Target, small ribosomal subunit protein bS6 from Rubritalea: MSRKYEGLVVLDTKGKEGSVDEFVSEVGKVLEANGATLDEVKQLGRKEFAYNARQIEGGVYVNYFFNASPEAVAEIKTALDLVKGIYMHQYRRIG

Starting binder, a nanobody: QVQLQESGGGLVQAGGSLRLSCAASGHTDSILVVGWFRQAPGKEREFVGAIFGSGGSTSYADSVKDRFTISRDNAKNTVYLEMNNLKPEDTAVYYCAALAEGLSKYYPGYYKVYWGQGTQVTVSS

Here is the predicted structure of the unmutated complex.
Amino acid sequence: MSRKYEGLVVLDTKGKEGSVDEFVSEVGKVLEANGATLDEVKQLGRKEFAYNARQIEGGVYVNYFFNASPEAVAEIKTALDLVKGIYMHQYRRIG
Amino acid sequence: QVQLQESGGGLVQAGGSLRLSCAASGHTDSILVVGWFRQAPGKEREFVGAIFGSGGSTSYADSVKDRFTISRDNAKNTVYLEMNNLKPEDTAVYYCAALAEGLSKYYPGYYKVYWGQGTQVTVSS
Repeated sequence: MSRKYEGLVVLDTKGKEGSVDEFVSEVGKVLEANGATLDEVKQLGRKEFAYNARQIEGGVYVNYFFNASPEAVAEIKTALDLVKGIYMHQYRRIG
Repeated sequence: QVQLQESGGGLVQAGGSLRLSCAASGHTDSILVVGWFRQAPGKEREFVGAIFGSGGSTSYADSVKDRFTISRDNAKNTVYLEMNNLKPEDTAVYYCAALAEGLSKYYPGYYKVYWGQGTQVTVSS
């Protein structure tokens, strides 16, 4: 049974000017390969992390709005755990 | 296309160590990421750790960070999970999973997750 979801993904773009759009698109392809049908992708912009002991690295916040079964969301979570350069990702059902 | 087989599971006493293996076959040239997941009875599958790309960097779940180590033998197409100081709460079926990143985007299974069949680890108190 397909449901509507919002996925928040925070991307590491360290040293990758001009490649943010490619990374955003690649994550979208990972979602689709694992059972999502994308409705909309919104880049929310760059935000700094509050602090770390070494170096403050900013991240790009992206909302992915998609339809998927609950089983597919589990596979999507697995897939994004395996993508290098994602600081965090979380999902909530909105439909 | 890509097949994964875990081995090395078994019964071990708390405080003990165990090494799991994940052997890959098929179109292994495309596999750049291998991760370990585990599922305890009645619980959801959870991420344990992963080894990424040609650089070999690793990432671990907080619950295992100082006790588990992931390594790779490229000649054998095998990824290892070395588990030390095992606790009863580590009891689970352990799965390896792979994400293929090197394949053409026109190739079936591009960005798909491939799973092994799992190996049981039981930690007795």

The site on the target comprises the helical residues Lys29, Val30, Glu32, Ala33, Asn34, Glu75, Thr78, Ala79, Asp81 and Leu82, plus Val83 and Lys84 in a loop. All structures and binding changes here come from a model's predictions, not from measurement. Numbering is sequential along each chain, not by an antibody scheme. Each step makes substitutions in the binder and is compared with the parent, the best design so far.

## Step 1

What does A50L/Y111K do? Ala50 in CDR2 grazes target Leu82. Tyr111 in CDR3 lies against target Glu26, Lys29 and Val30, hydrogen bonds to Glu26, and has a backbone hydrogen bond with Asn34.

Prediction: A large loss, with no reliable binding pose. Leucine may be too bulky, or lysine a poor substitute for the ring.

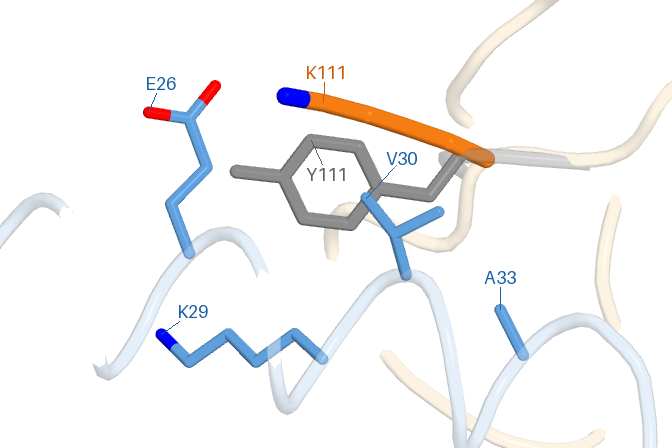
Y111K near target Glu26, Lys29, Val30 and Ala33, with the old side chain gray, the new one orange and target residues blue. Each close-up shows one of several predicted models, with close polar atoms joined by dashes; the discussion ignores those that don't recur across predictions.

## Step 2

Val34 and Gly35 in CDR1 both brush target Leu82. How does V34S/G35V fare?

Prediction: Predicted affinity is far lower, and the model cannot place the binder with confidence. Serine may weaken the nanobody's core, or valine may crowd a space that glycine leaves open.

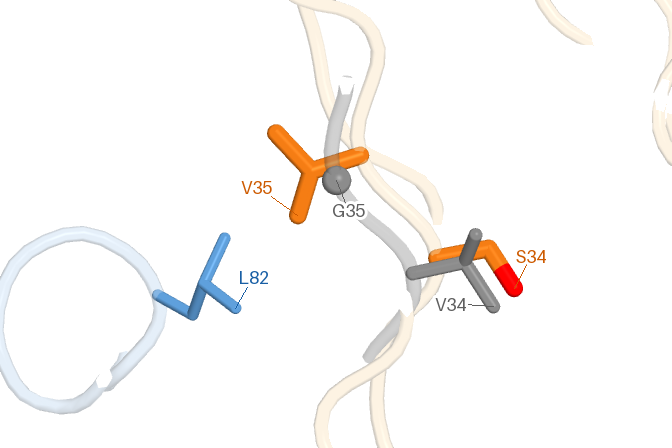
G35V and V34S beside target Leu82.

## Step 3

Y111F removes only the hydroxyl from the ring lying against target Glu26, Lys29 and Val30. What follows?

Prediction: Predicted affinity decreases sharply, leaving no dependable pose. The hydroxyl appears to matter in this parent, perhaps through its hydrogen bond to target Glu26.

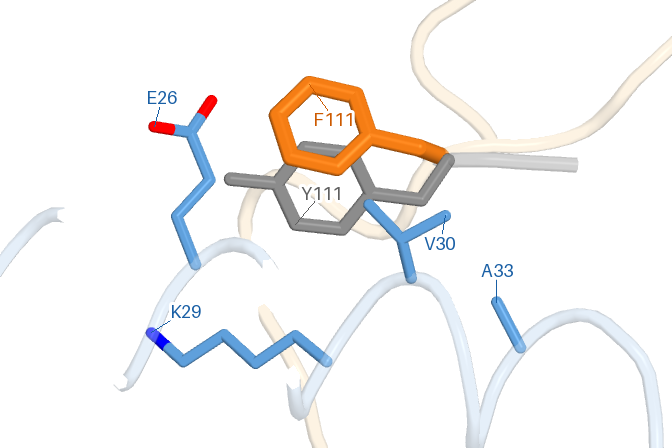
Y111F with target Glu26, Lys29, Val30 and Ala33.

## Step 4

Val33 in CDR1 rests on target Leu82. What is the effect of V33Y?

Prediction: A large loss, and the pose becomes uncertain. There is probably too little room for an aromatic ring so close to target Leu82.

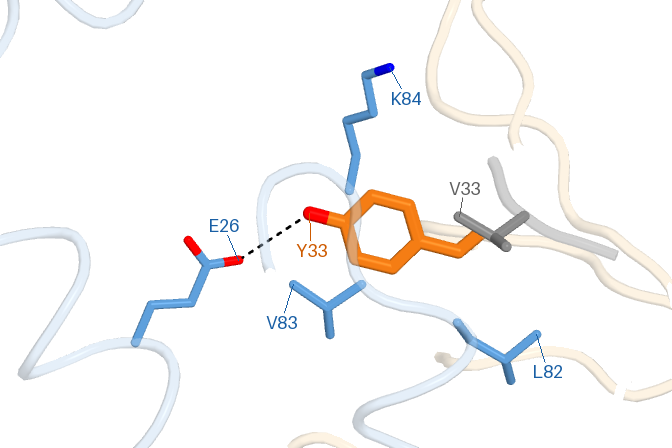
V33Y with target Glu26, Leu82, Val83 and Lys84.

## Step 5

How does A98F/Y111A compare? Ala98 in CDR3 only skims target Leu82, while Tyr111 covers target Glu26, Lys29 and Val30.

Prediction: Predicted affinity is much lower, with no trustworthy pose. Added bulk at the base of CDR3 and removal of the tyrosine ring are both plausible causes.

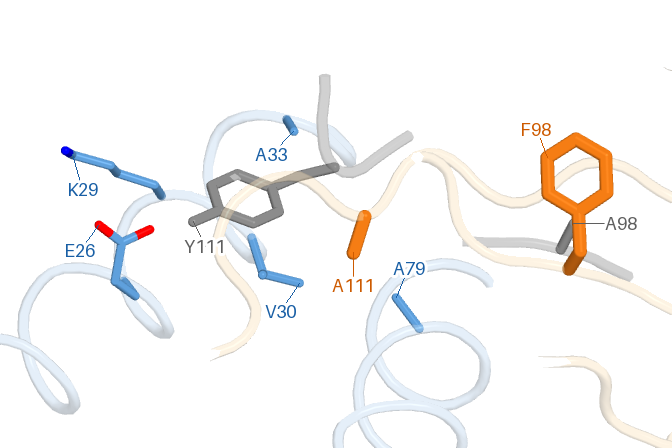
Y111A and A98F with target Glu26, Lys29, Val30, Ala33 and Ala79.

## Step 6

Phe52 in CDR2 lies on target Leu82 and Lys84, Tyr110 in CDR3 grazes target Ala33, and Tyr111 sits against target Glu26, Lys29 and Val30. What comes of F52W/Y110P/Y111H?

Prediction: A loss, again without a settled pose. Proline could distort CDR3, though either ring exchange might also contribute.

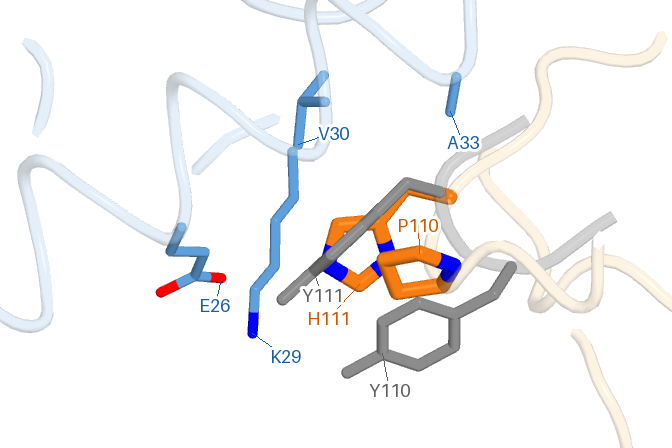
Y111H and Y110P near target Glu26, Lys29, Val30 and Ala33.

## Step 7

V33Y/A98I/Y110F alters Val33, which rests on target Leu82, and two residues that lightly touch target Leu82 and Ala33, respectively. Which way does binding move?

Prediction: Predicted affinity decreases steeply, and no convincing pose emerges. V33Y alone gives a similar result, so little can be inferred about the other two.

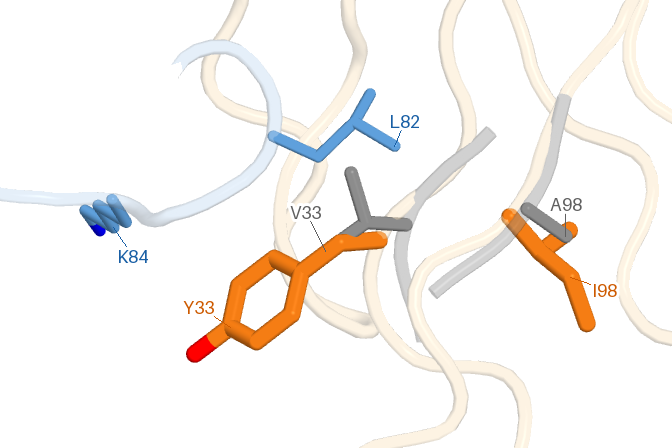
V33Y and A98I near target Leu82 and Lys84.

## Step 8

In CDR3, Leu99 packs against target Leu82, and Val113 against target Thr78 and Ala79. What does L99R/V113L bring?

Prediction: A large loss, with the binder's placement unresolved. Arginine may bury a charge on a nonpolar patch, and leucine may fit the helix less well than valine.

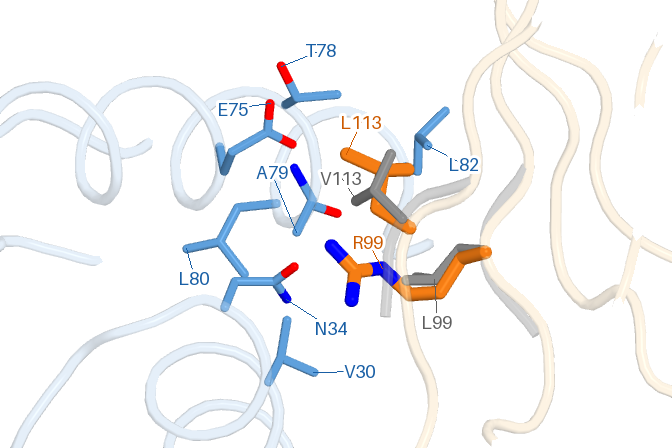
L99R and V113L, laid onto the parent's pose, near target Thr78, Ala79 and Leu82.

## Step 9

Gly35 and Ala97 make glancing contact with target Leu82, and Tyr111 lies along target Glu26, Lys29 and Val30. What about G35R/A97Q/Y111T?

Prediction: Predicted affinity is far lower, and the pose is unreliable. Long polar side chains may not fit near target Leu82, and threonine offers much less surface than tyrosine.

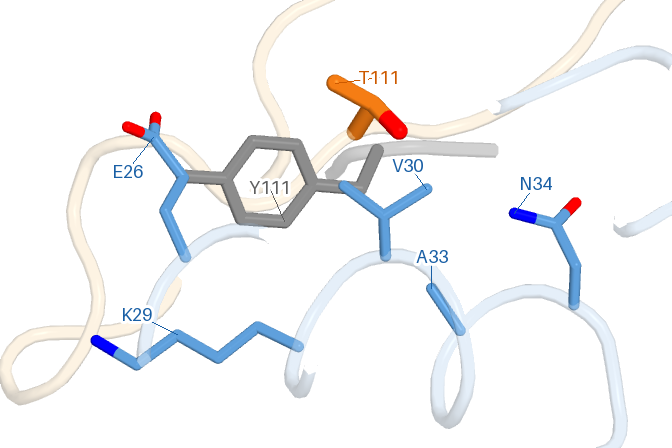
Y111T, laid onto the parent's pose, with target Glu26, Lys29, Val30, Ala33 and Asn34.

## Step 10

V33A shortens a side chain resting on target Leu82. How does the design respond?

Prediction: A gain, and this becomes the parent. The new alanine still meets target Leu82, while binder Phe52 now also reaches target Val83. A smaller side chain may let the target settle closer, consistent with the predicted loss for tyrosine here. Binder Tyr111 gives up its hydrogen bond to target Glu26, so that bond is apparently dispensable in this variant.

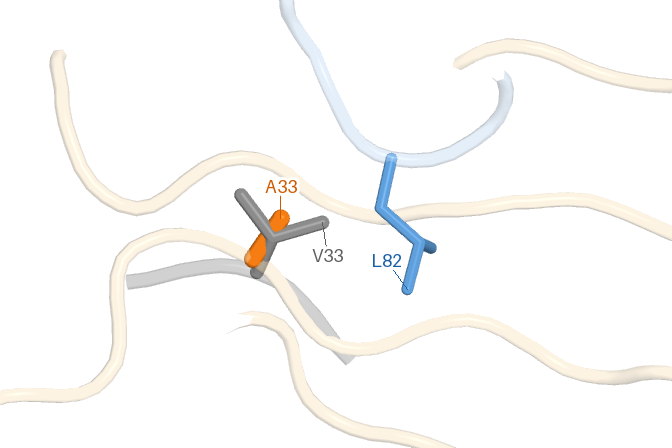
V33A against target Leu82.

## Step 11

Phe52 now touches target Leu82, Val83 and Lys84. Tyr111 lies on target Lys29 and Val30 and keeps its backbone hydrogen bond with Asn34. What does F52W/Y111I do?

Prediction: Predicted affinity decreases greatly. Tryptophan hydrogen bonds to the backbone of target Leu82 and packs on Val83 and Lys84, but isoleucine only grazes target Val30, Ala33 and Asn34. The lost tyrosine contacts are a likely cause, although neither substitution is tested alone.

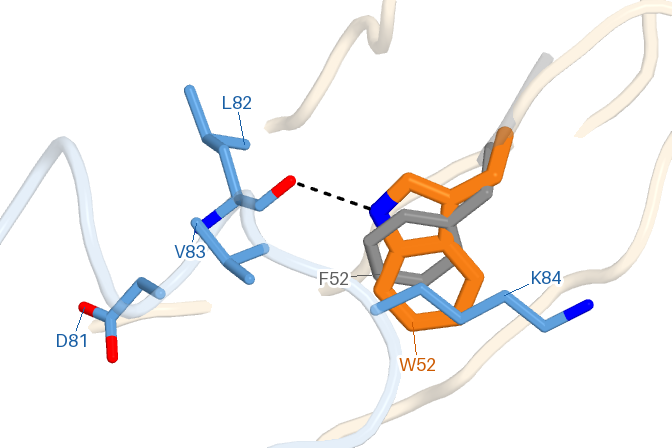
F52W with target Asp81, Leu82, Val83 and Lys84.

## Step 12

Ser57 in CDR2 lightly touches target Lys84, and Val113 sits against target Thr78 and Ala79. What is the result of S57W/V113Y?

Prediction: A large loss, with no credible pose. Either ring could be too big, particularly where valine lies snugly against the helix.

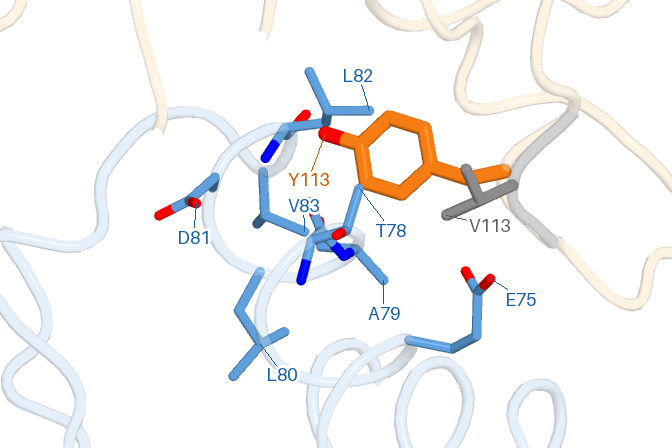
V113Y, laid onto the parent's pose, near target Glu75, Thr78, Ala79 and Leu82.

## Step 13

Neither Ser104 nor Lys105 in CDR3 has a lasting target contact in the parent. What happens with S104D/K105Y?

Prediction: Predicted affinity is higher, and both substitutions are carried forward. Asp104 stays free of the target, while Tyr105 packs on target Ala33. Binder Tyr110 gains packing on target Lys29 and a hydrogen bond to Glu32, and binder Lys112 reaches target Ala33, although binder Tyr111 loses its packing on target Val30.

The new ring may help seat CDR3 on the helix. Removing a positive charge that starts out near target Lys29 could also help, but the two substitutions cannot be separated.

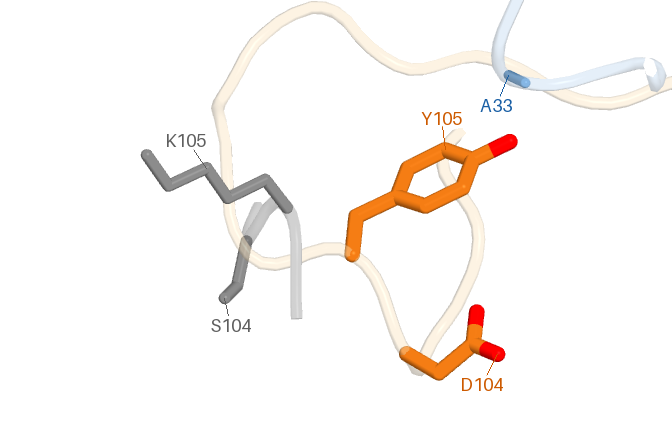
K105Y and S104D near target Ala33.

## Step 14

S30R/T58P/G102S changes a residue in each CDR, none in steady contact with the target. What is the effect?

Prediction: Predicted affinity increases, making this the parent. The new residues also lack steady contacts. Binder Gly55 gains a backbone hydrogen bond with target Lys84, while binder Phe52 leaves target Val83 and binder Tyr110 loses its bond to target Glu32. These shifts do not clearly explain the result; altered loop shape is one possibility.

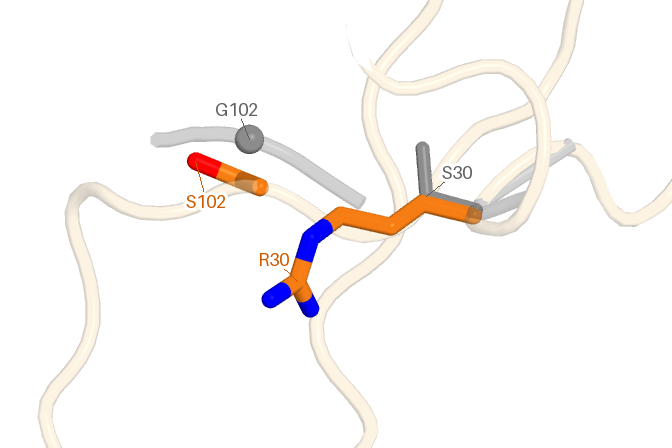
S30R and G102S, with no target residue close enough to be drawn.

## Step 15

Leu99 now spans target Ala79 and Leu82. Tyr105 lies on target Ala33 and hydrogen bonds to the backbone of Glu32. How does L99V/Y105M fare?

Prediction: A large loss. Valine keeps target Leu82 but misses Ala79, and methionine makes no stable contact. Binder Pro108 loses a backbone hydrogen bond with target Lys29, and binder Val113 leaves target Glu75. Binder Tyr111 regains its bond to target Glu26, but CDR3 seems to have loosened overall.

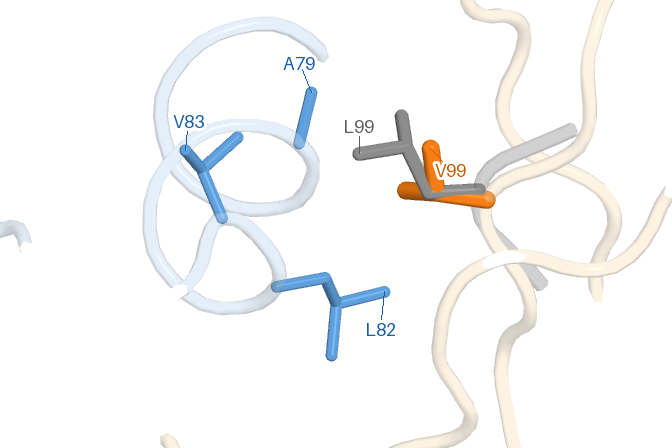
L99V with target Ala79, Leu82 and Val83.

## Step 16

L99F/Y105E replaces the same leucine on target Ala79 and Leu82 and the same tyrosine on target Glu32 and Ala33. What results?

Prediction: Predicted affinity is much lower, with no well-defined pose. Phenylalanine may overfill the space, while glutamate removes a ring and could be repelled by target Glu32.

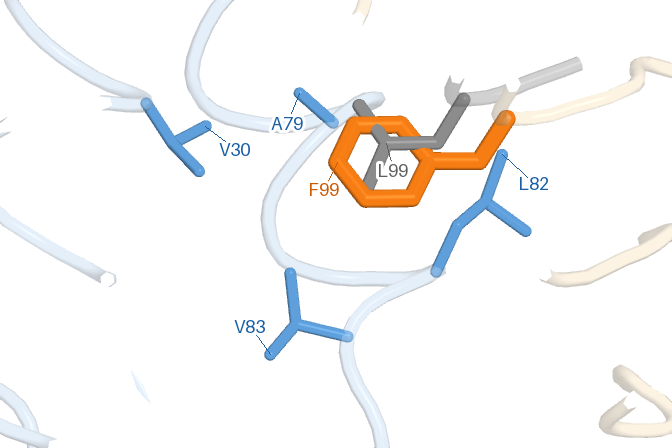
L99F with target Val30, Ala79, Leu82 and Val83.

## Step 17

Gly56 in CDR2 skims target Lys84, and Tyr110 rests on target Lys29 and Ala33. What does G56A/Y110D do?

Prediction: Predicted affinity decreases sharply. Alanine packs on target Lys84, but binder Gly55 loses its backbone bond there. Aspartate touches target Ala33 without reaching Lys29, and binder Tyr105 loses its hold on target Glu32 and Ala33. The CDR2 turn may need glycine, and the ring at 110 may support Tyr105.

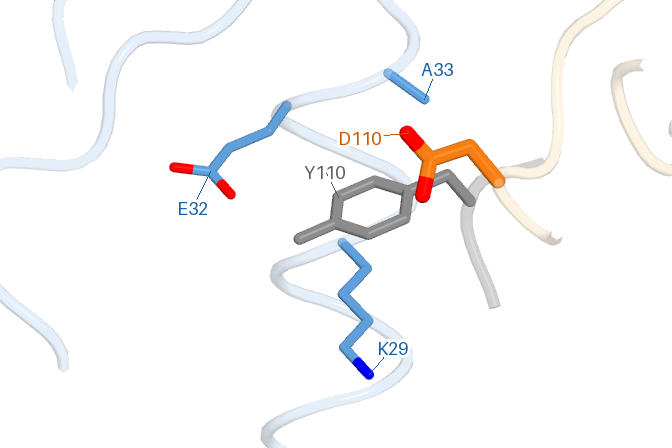
Y110D near target Lys29, Glu32 and Ala33.

## Step 18

Tyr110 lies on target Lys29 and Ala33. Val113 packs against target Glu75, Thr78 and Ala79 and has a backbone hydrogen bond with Asn34. How does Y110M/V113L compare?

Prediction: A large loss. Methionine keeps both of the tyrosine's contacts, and leucine gives up only target Ala79. Yet binder Tyr105 again detaches from target Glu32 and Ala33, which strengthens the suggestion that it depends on Tyr110, though V113L may share the blame.

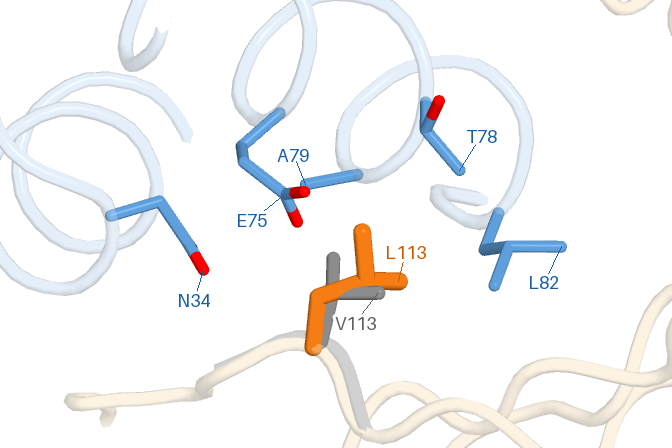
V113L with target Asn34, Glu75, Thr78, Ala79 and Leu82.

## What the target wants

The best design comes from step 14 and carries S30R/V33A/T58P/G102S/S104D/K105Y. Its modelled interface is confident, and its predicted affinity is far higher than that of the starting binder.

Final binder: QVQLQESGGGLVQAGGSLRLSCAASGHTDRILAVGWFRQAPGKEREFVGAIFGSGGSPSYADSVKDRFTISRDNAKNTVYLEMNNLKPEDTAVYYCAALAESLDYYYPGYYKVYWGQGTQVTVSS

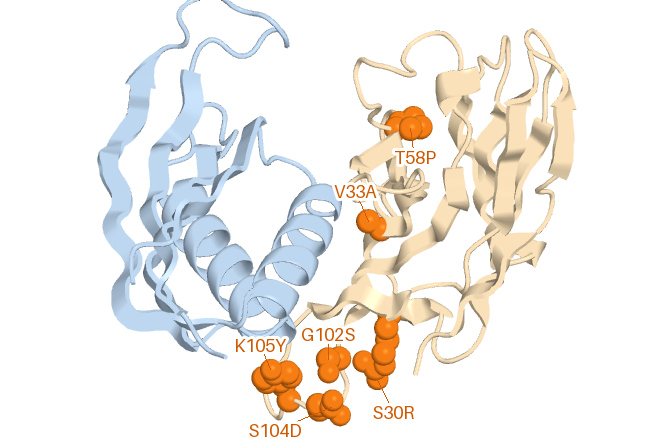
The final complex, with the target pale blue, the binder pale orange and side chains that differ from the start as orange spheres.

The predictions favor a close nonpolar fit around target Leu82, supplied by a small alanine at binder position 33 together with Phe37, Phe52 and Leu99. Binder Val113 fits against target Glu75, Thr78 and Ala79. The framework contributes too, though it is never varied here: Phe37 and Phe47 meet target Asp81, and Trp115 lies on target Thr78 and hydrogen bonds to Glu75.

Along the target helix from Lys29 to Asn34, they favor tyrosines at binder positions 105, 110 and 111. Backbone hydrogen bonds complete the interface, linking binder Pro108 with target Lys29, binder Tyr111 and Val113 with target Asn34, and binder Gly55 with target Lys84.

They argue against added bulk or charge around target Leu82, larger residues at binder position 113, and replacing those tyrosines. Only V33A, V33Y and Y111F are tested alone, so the other preferences are inferred from combined substitutions.